Q: The site on this target, a bacterial MepB family protein, includes a loop leucine followed directly by a lysine and a glutamate. What suits a greasy side chain with such charged neighbours?

The target sequence is: MIAIPNFLYKTNELVFNKLGLEIKSISLEKESADYNPCQLLLNEKKALFRTAKITPTKTGQFVTLWKRIPKGPIAPFAIEDNFDLVIINTETENHFGQFVFPKSILIEKGIFSTALKEGKRAIRVYPPWDKTTSKQAQQTQQWQLKYFMVIPFEKDVASQLYF

The starting antibody Fv is: VH: EVQLVQSGAEVKKPGSSVKVSCKASGGSLRKYLISWVRQAPGQGLEWMGGIILLADTTNYAQKFQGRVTITADESTSTAYMELSSLRSEDTAVYYCARFARFAFASKEDGPSWGQGTLVTVSS VL: NFMLTQPHSVSESPGKTVTISCTRSSGSIGNNWVYWYQQRPGSAPTTVIYRNSNRPSGVPDRFSGSIDSSSNSASLTISGLKTEDEADYYCQSGGDYMVILVFGGGTKLTVL

The predicted pose of the binder on its target:
Amino acid sequence: MIAIPNFLYKTNELVFNKLGLEIKSISLEKESADYNPCQLLLNEKKALFRTAKITPTKTGQFVTLWKRIPKGPIAPFAIEDNFDLVIINTETENHFGQFVFPKSILIEKGIFSTALKEGKRAIRVYPPWDKTTSKQAQQTQQWQLKYFMVIPFEKDVASQLYF
Amino acid sequence: EVQLVQSGAEVKKPGSSVKVSCKASGGSLRKYLISWVRQAPGQGLEWMGGIILLADTTNYAQKFQGRVTITADESTSTAYMELSSLRSEDTAVYYCARFARFAFASKEDGPSWGQGTLVTVSS
Amino acid sequence: NFMLTQPHSVSESPGKTVTISCTRSSGSIGNNWVYWYQQRPGSAPTTVIYRNSNRPSGVPDRFSGSIDSSSNSASLTISGLKTEDEADYYCQSGGDYMVILVFGGGTKLTVL
Repeated sequence: MIAIPNFLYKTNELVFNKLGLEIKSISLEKESADYNPCQLLLNEKKALFRTAKITPTKTGQFVTLWKRIPKGPIAPFAIEDNFDLVIINTETENHFGQFVFPKSILIEKGIFSTALKEGKRAIRVYPPWDKTTSKQAQQTQQWQLKYFMVIPFEKDVASQLYF
Repeated sequence: EVQLVQSGAEVKKPGSSVKVSCKASGGSLRKYLISWVRQAPGQGLEWMGGIILLADTTNYAQKFQGRVTITADESTSTAYMELSSLRSEDTAVYYCARFARFAFASKEDGPSWGQGTLVTVSS
Repeated sequence: NFMLTQPHSVSESPGKTVTISCTRSSGSIGNNWVYWYQQRPGSAPTTVIYRNSNRPSGVPDRFSGSIDSSSNSASLTISGLKTEDEADYYCQSGGDYMVILVFGGGTKLTVL
């Protein structure tokens, strides 16, 4: 039986179990613990997991999304990194939801590195309850919400994101 | 070290199609950007389109949209560019290029360029 | 989309230094990697600078690339010019999406 970290307990019960996704392995990342960084094998899917954080002065929620190069600097994830999706939990006092980003959209949006552009080491996510006012944030929220589900979720929405 | 070897020169009639191949010997295609670029006589380099198999992504320059199809076969490490409805102004040398993967630990340079394929469209 | 503008031609004497500019029309030059290609008559292009400032193996260190955010441009600098450097030079940037490329119009370098 795989030991489930406290920060994953709610997601495992409210999302993974209800969708028939079994956590086959968990690899905790040593750095940026505030964002609950780990790597999951969900059935056959390789996932990066993070919990985003509310910051005091800016709309949206901040999350690091980088890897440590052994004996080197932090770097963005890249197209060749062997992950299928990135799961980012978002939570407030009154709201709980999750972004499920396929690697393809993160490559398209320049978050994962490619030959043509260096990716990003951190991003801001905008759940539907965060009211965006700048044009850039509104455009970012618009595409991100295509990959968002509220928890508890509608099964059709969750199935499209995970399957 | 990868080399890109393209198919041989072709002479075509107006209205026909051409399919140029680009084989990556000693390497693979799946994780790499493969780009197609042409050069008409006395002209500069003109981007036609590109593909990344890993990302299931293909895109074309607007000028060629509807006439160009770019595909790749991972099992043979070969990319293809097909241009239809050929005209005399499509006479050019057609190049493929493979960009290096971006990874911090990778020291790959590039892109690597194929030798070029002359396509002549005779009127 | 944006355009990359290069001078049509430049010339300089052997042993001297030349700089070829590549100016981006909209958006920041720093948003995407810039590449530089050398093309001699009758030959395929070869890469002389990749990802802004890196030299491929075998390219002499007298070739250098740089980015200038204030002029929104990239530059290829060739010092100690040799007659063998006479060629066409193209800059190329990535576009908004990973498969899109934007090429400059090319610069004919004459070494006299």

A: Comparing each variant with the parent sequence, the best design up to that point, offers clues. All structures and binding outcomes here are computed, not measured. Numbering runs sequentially along each chain rather than following an antibody scheme.

Q: Does the light-chain W33K variant show enhanced predicted affinity over the starting sequence?

A: No, diminished. This CDR-L1 mutation trades a broad aromatic ring for a flexible, positively charged side chain. Neither design can be placed reliably on the target, so no contacts explain the difference. The tryptophan stays.

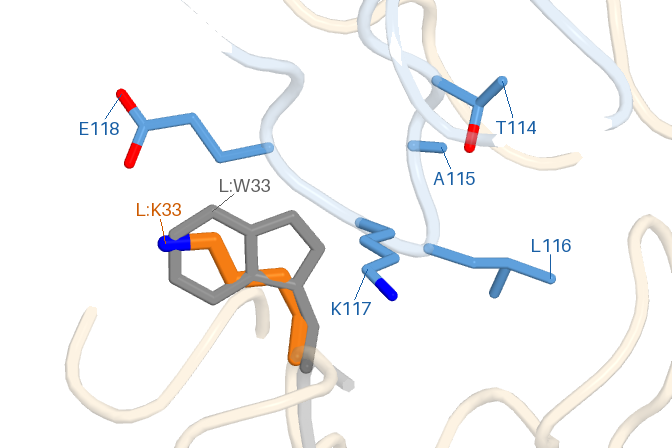
Light-chain W33K is shown with target residues T114 to E118, with the old side chain gray, the new one orange and the target's residues blue. Here and below, any dashes link polar atoms that lie close in one sampled model; a bond that most other predictions lack is treated as absent in the text.

Q: What is the expected binding outcome of heavy-chain A55I?

A: Likely improved, and it becomes the parent sequence. The antibody now takes up a well-defined position, with this CDR-H2 isoleucine resting against target helix residues S104 and I107. The larger hydrophobic side chain probably reaches a surface that alanine is too short to cover.

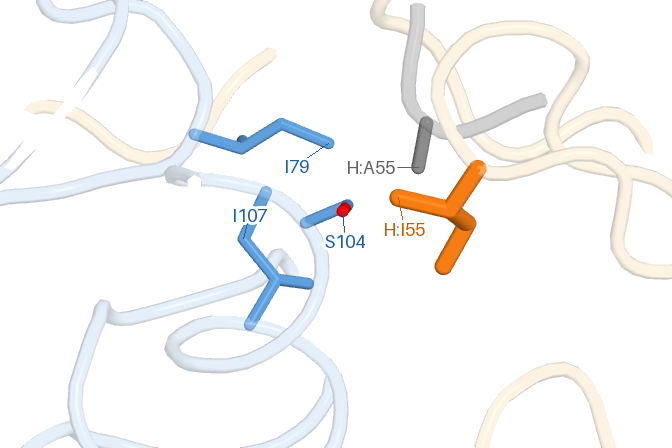
Heavy-chain A55I is shown with target I79, S104 and I107.

Q: How does heavy-chain A103L/light-chain N32D stack up against the parent sequence?

A: Far behind it in the predictions. In the parent, heavy-chain A103 in CDR-H3 has no consistent contact, and light-chain N32 in CDR-L1 only grazes target L116 and K117. With both mutations, the antibody's placement becomes uncertain. Either the added bulk or the new charge could be responsible, and neither is kept.

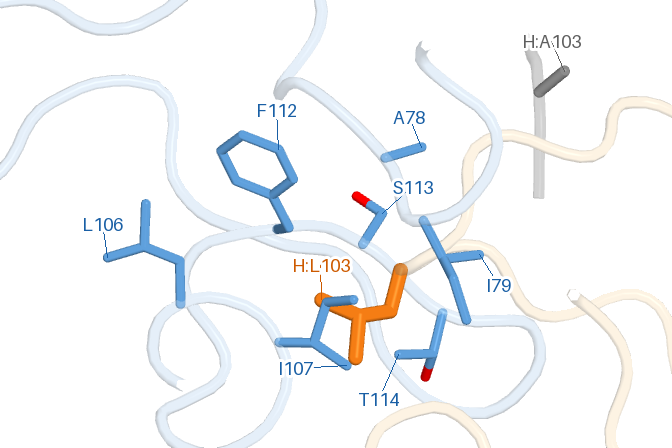
Heavy-chain A103L is overlaid on the parent's pose, near target A78, I79, I107 and F112 to T114.

Q: Is light-chain W33Y predicted to enhance affinity?

A: Yes, and it is carried forward. The tryptophan lies against target L116, K117 and E118, with a hydrogen bond between its backbone and that of L116. Tyrosine preserves all of this and adds contact with target A115, suggesting that the smaller ring fits this loop more closely.

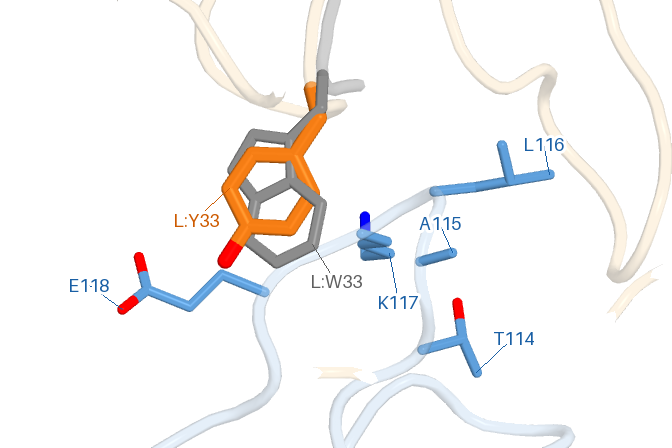
Light-chain W33Y is shown beside target residues T114 to E118.

Q: What should I expect from light-chain Y35F?

A: Predicted binding is comparable, so the tyrosine stays. This CDR-L1 residue hydrogen-bonds to the backbone of target A115, whereas phenylalanine, lacking the hydroxyl, merely brushes target A115 and L116. That bond apparently adds little overall, perhaps because a hydroxyl must give up water to form it.

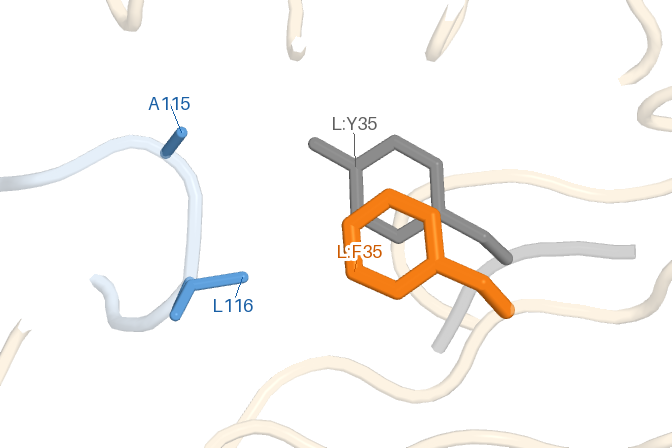
Light-chain Y35F is shown with target A115 and L116.

Q: Where does light-chain Y33D stand against the parent sequence?

A: Far behind it on predicted binding. Tyrosine covers target A115 through E118, while the aspartate variant has no dependable placement. A short acid presumably cannot replace the ring's broad surface, even with target K117 as a possible charge partner.

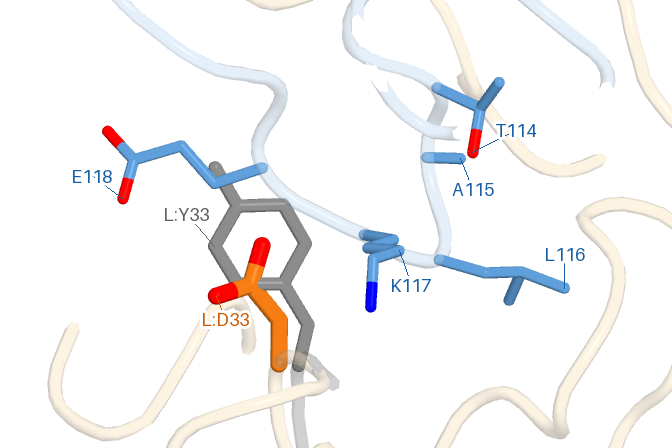
Light-chain Y33D is overlaid on the parent's pose beside target residues T114 to E118.

Q: Does light-chain Y33R enhance the modelled affinity?

A: No, it is greatly diminished. The tyrosine's contacts along the target loop again give way to an uncertain pose. Lysine, aspartate and arginine all trail an aromatic residue here, which suggests that ring packing matters more than pairing with the loop's charges. Tyrosine remains.

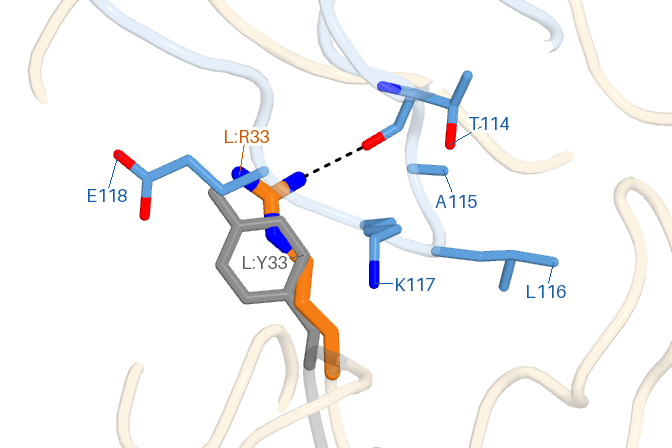
Light-chain Y33R is shown with target residues T114 to E118.

Q: What is the expected outcome of heavy-chain F104Y/light-chain I100E?

A: Likely improved, and both mutations enter the parent sequence. Heavy-chain F104 in CDR-H3 sits against target strand residues I69 and A75, and tyrosine retains only the I69 contact. Light-chain position 100 in CDR-L3 skims target L116 before and after. These contacts do not explain the gain, and neither mutation can be credited alone.

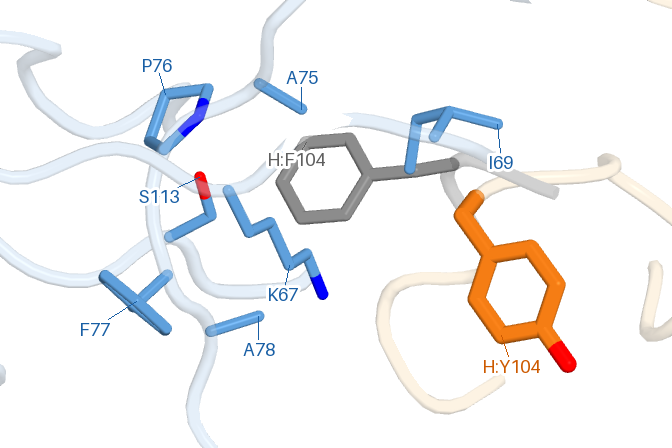
Heavy-chain F104Y is shown with target K67, I69, A75 to A78 and S113.

Q: How does light-chain M98N/E100W compare on binding?

A: It is predicted to fall behind the parent sequence, which stands. In CDR-L3, M98 leans on target I107 and E108, but asparagine finds no lasting contact. The new tryptophan does press against target L116, and light-chain Y97 gains contact with target E108. The pair loses despite those additions, and its two effects cannot be separated.

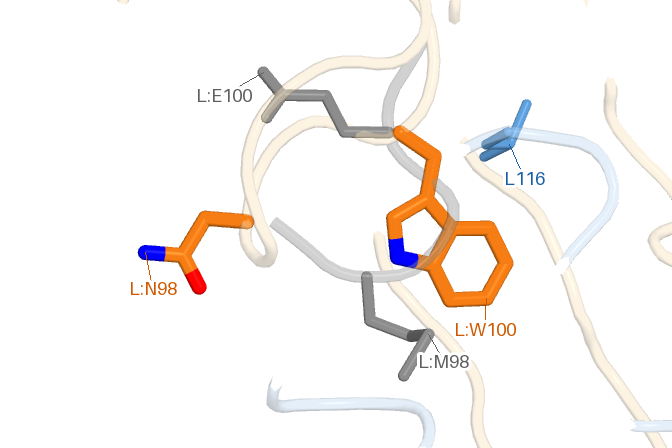
Light-chain M98N/E100W is shown with target L116, with the parent overlaid on the variant's pose.

Q: Does heavy-chain R101K show enhanced predicted affinity?

A: No, comparable, and arginine is retained. Both residues lie against target E80 from CDR-H3. Each is long and positively charged, which may be why they serve about equally beside this acidic residue.

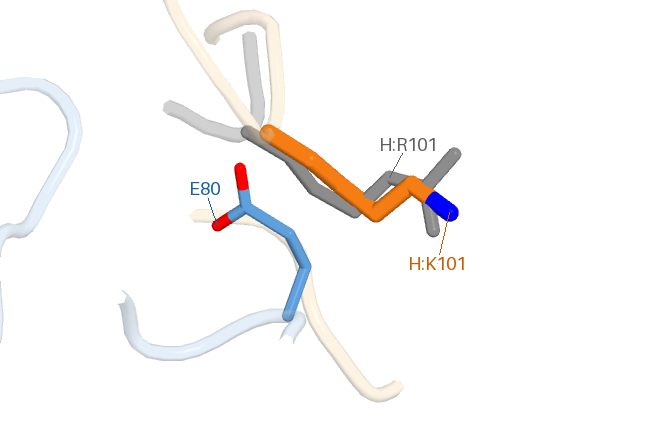
Heavy-chain R101K is shown with target E80.

Q: What is the outlook for light-chain M98S?

A: Binding is predicted to improve, so serine is carried forward. Methionine's packing against target I107 and E108 gives way to glancing contact with target I107 and L116, and heavy-chain F102 loses a backbone hydrogen bond to target E80. The contacts offer no clear reason for the gain, though a small polar residue may be easier to accommodate here.

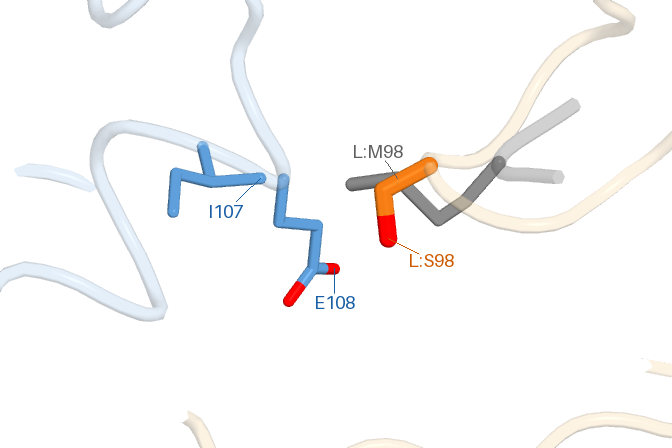
Light-chain M98S is shown with target I107 and E108.

Q: How does heavy-chain F102S stack up?

A: Ahead in the predictions, and it becomes the parent sequence. Phenylalanine at this CDR-H3 position rests on target S113 and T114. Serine keeps both contacts and adds a hydrogen bond to target E80.

Its neighbours adjust too. Heavy-chain R101 gains a backbone-to-backbone hydrogen bond with target A115, heavy-chain Y104 shifts from target I69 to A75 and P76, and heavy-chain A103 loses its backbone bond to target E80. Replacing the ring with a small hydroxyl-bearing side chain plausibly lets the loop settle more favorably.

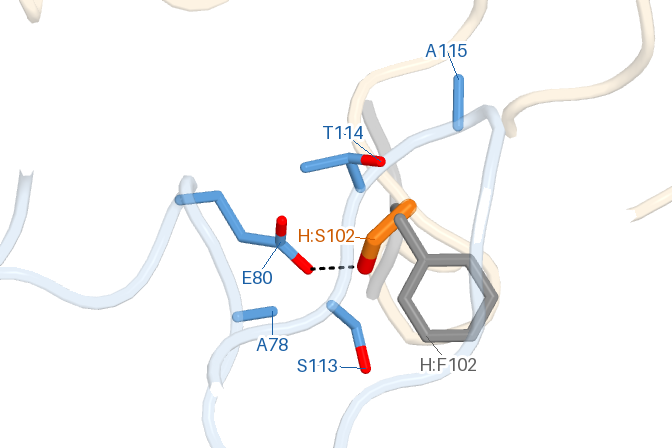
Heavy-chain F102S is shown with target A78, E80 and S113 to A115.

Q: Is affinity expected to rise with heavy-chain R101Q?

A: No, it is expected to fall, so arginine stays. Arginine lies along target E80, while glutamine contacts target I79 instead, though it still bonds to the backbone of target A115. Heavy-chain S102 loses its packing on target S113 and T114, and heavy-chain Y104 trades target P76 for I69. Given that lysine is tolerated, a positive charge near E80 may help hold CDR-H3 in place.

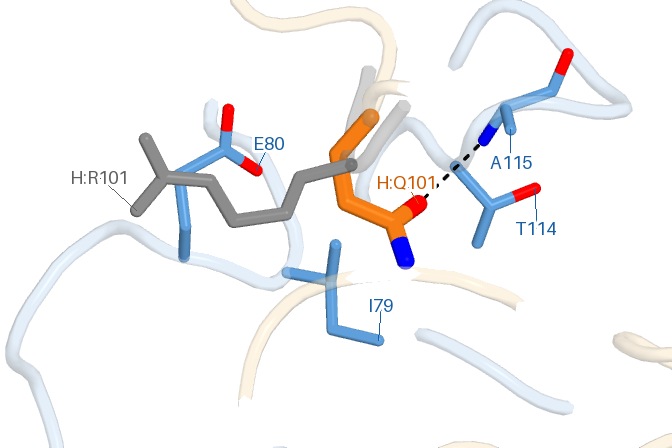
Heavy-chain R101Q is shown with target I79, E80, T114 and A115.

Q: What binding outcome is expected for light-chain S98K?

A: Likely impaired, and serine is kept. Serine only skims target I107, E108 and L116, whereas lysine packs against I107 and E108, as methionine does. Heavy-chain K31 also ends up near target K103, where the like charges may repel. Both long side chains trail serine, so more contact from this position does not appear to help.

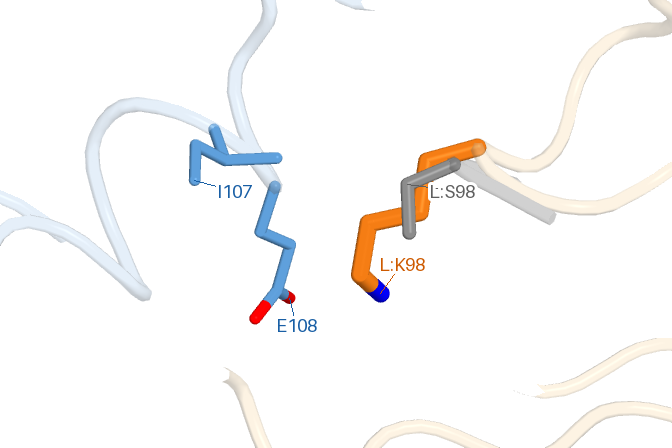
Light-chain S98K is shown with target I107 and E108.

Q: How does light-chain N32I/Y33I fare against the parent sequence?

A: Behind it on computed binding, so neither mutation is kept. Light-chain position 32 loses its faint contact with target L116 and K117. Light-chain Y33 spans target A115 to E118, bonds to the L116 backbone and, in this parent, also hydrogen-bonds to E118. Isoleucine retains only the packing on L116 and K117.

Light-chain N31 also loses its backbone bond to target K117, and heavy-chain Y104 leaves target S113. This fits a preference for a ring at position 33, although the neighbouring mutation may contribute.

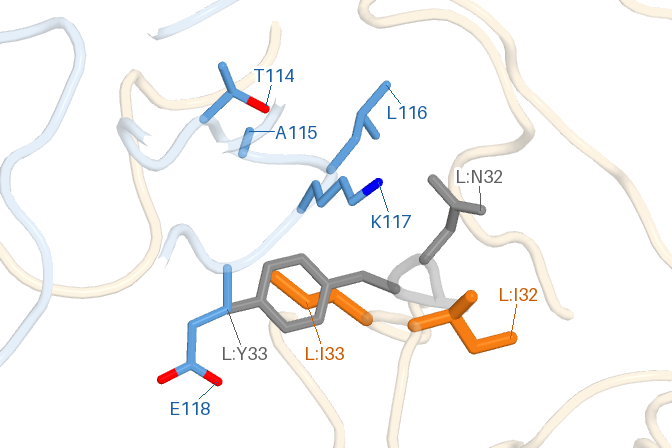
Light-chain N32I/Y33I is shown with target residues T114 to E118.

Q: Does heavy-chain L54M/light-chain G94I show enhanced predicted affinity?

A: No, sharply diminished, and the parent sequence stands. Heavy-chain L54 in CDR-H2 grazes target I79 and K103, and methionine packs more fully on I79. In CDR-L3, isoleucine likewise turns glycine's faint contact with target L116 into packing. However, light-chain Y33 loses its hydrogen bond to target E118. Crowding or the loss of glycine's flexibility could disturb the fit, but neither mutation is tested alone.

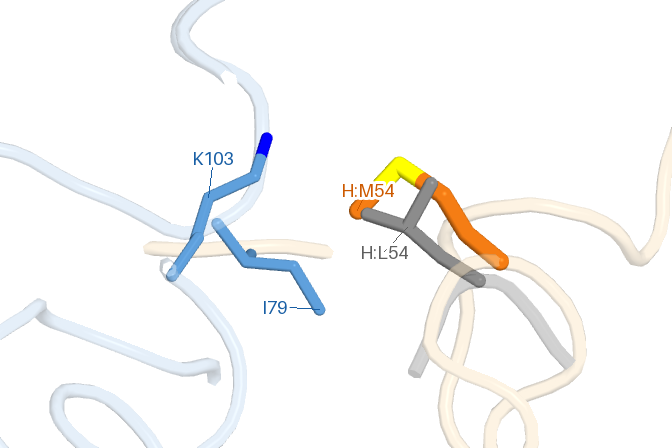
Heavy-chain L54M is shown with target I79 and K103.

Q: Which design ranks best overall?

A: The one carrying heavy-chain A55I/F102S/F104Y and light-chain W33Y/M98S/I100E. It is predicted to bind far better than the start, with a confidently modelled interface.

Its sequence is: VH: EVQLVQSGAEVKKPGSSVKVSCKASGGSLRKYLISWVRQAPGQGLEWMGGIILLIDTTNYAQKFQGRVTITADESTSTAYMELSSLRSEDTAVYYCARFARSAYASKEDGPSWGQGTLVTVSS VL: NFMLTQPHSVSESPGKTVTISCTRSSGSIGNNYVYWYQQRPGSAPTTVIYRNSNRPSGVPDRFSGSIDSSSNSASLTISGLKTEDEADYYCQSGGDYSVELVFGGGTKLTVL

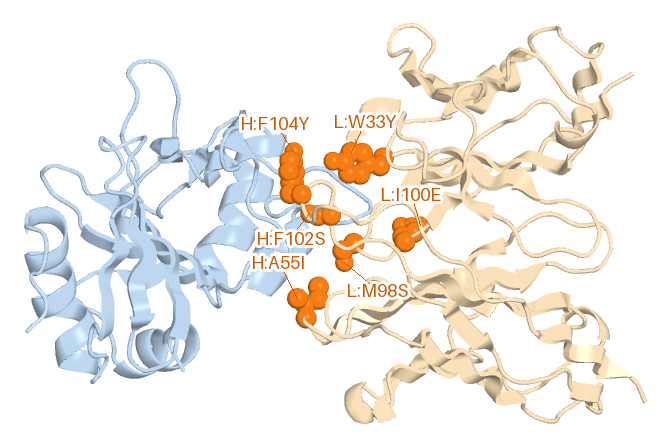
The whole final complex is shown with the target pale blue, the antibody pale orange and the side chains that differ from the start as orange spheres.

Q: What does this target want from a binder?

A: The predictions favor a hydrophobic surround for target L116, supplied by heavy-chain L33 and F99 and light-chain Y33 and L101. Hydrogen bonds run along the same target loop, from heavy-chain R101 and light-chain Y35 to A115, from light-chain N31 to K117, and from light-chain Y33 and heavy-chain Y104 to E118. Light-chain position 33 does best with an aromatic ring, preferably tyrosine, while position 35 can spare its hydroxyl.

Around target E80, they favor a long positive side chain at heavy-chain 101 and a small hydrogen-bonding one at 102, supported by the backbone of heavy-chain A105. Nearby, heavy-chain Y104 covers target A75, P76 and S113, and heavy-chain I52 meets target I79. On the target helix, they favor a hydrophobic residue such as isoleucine at heavy-chain 55, against S104 and I107, and a small one such as serine at light-chain 98.

They disfavor a charge at light-chain 33, a long side chain at light-chain 98 and glutamine at heavy-chain 101. Extra bulk near target L116 also calls for caution, since both paired variants that add packing there from CDR-L3 are predicted to bind less well.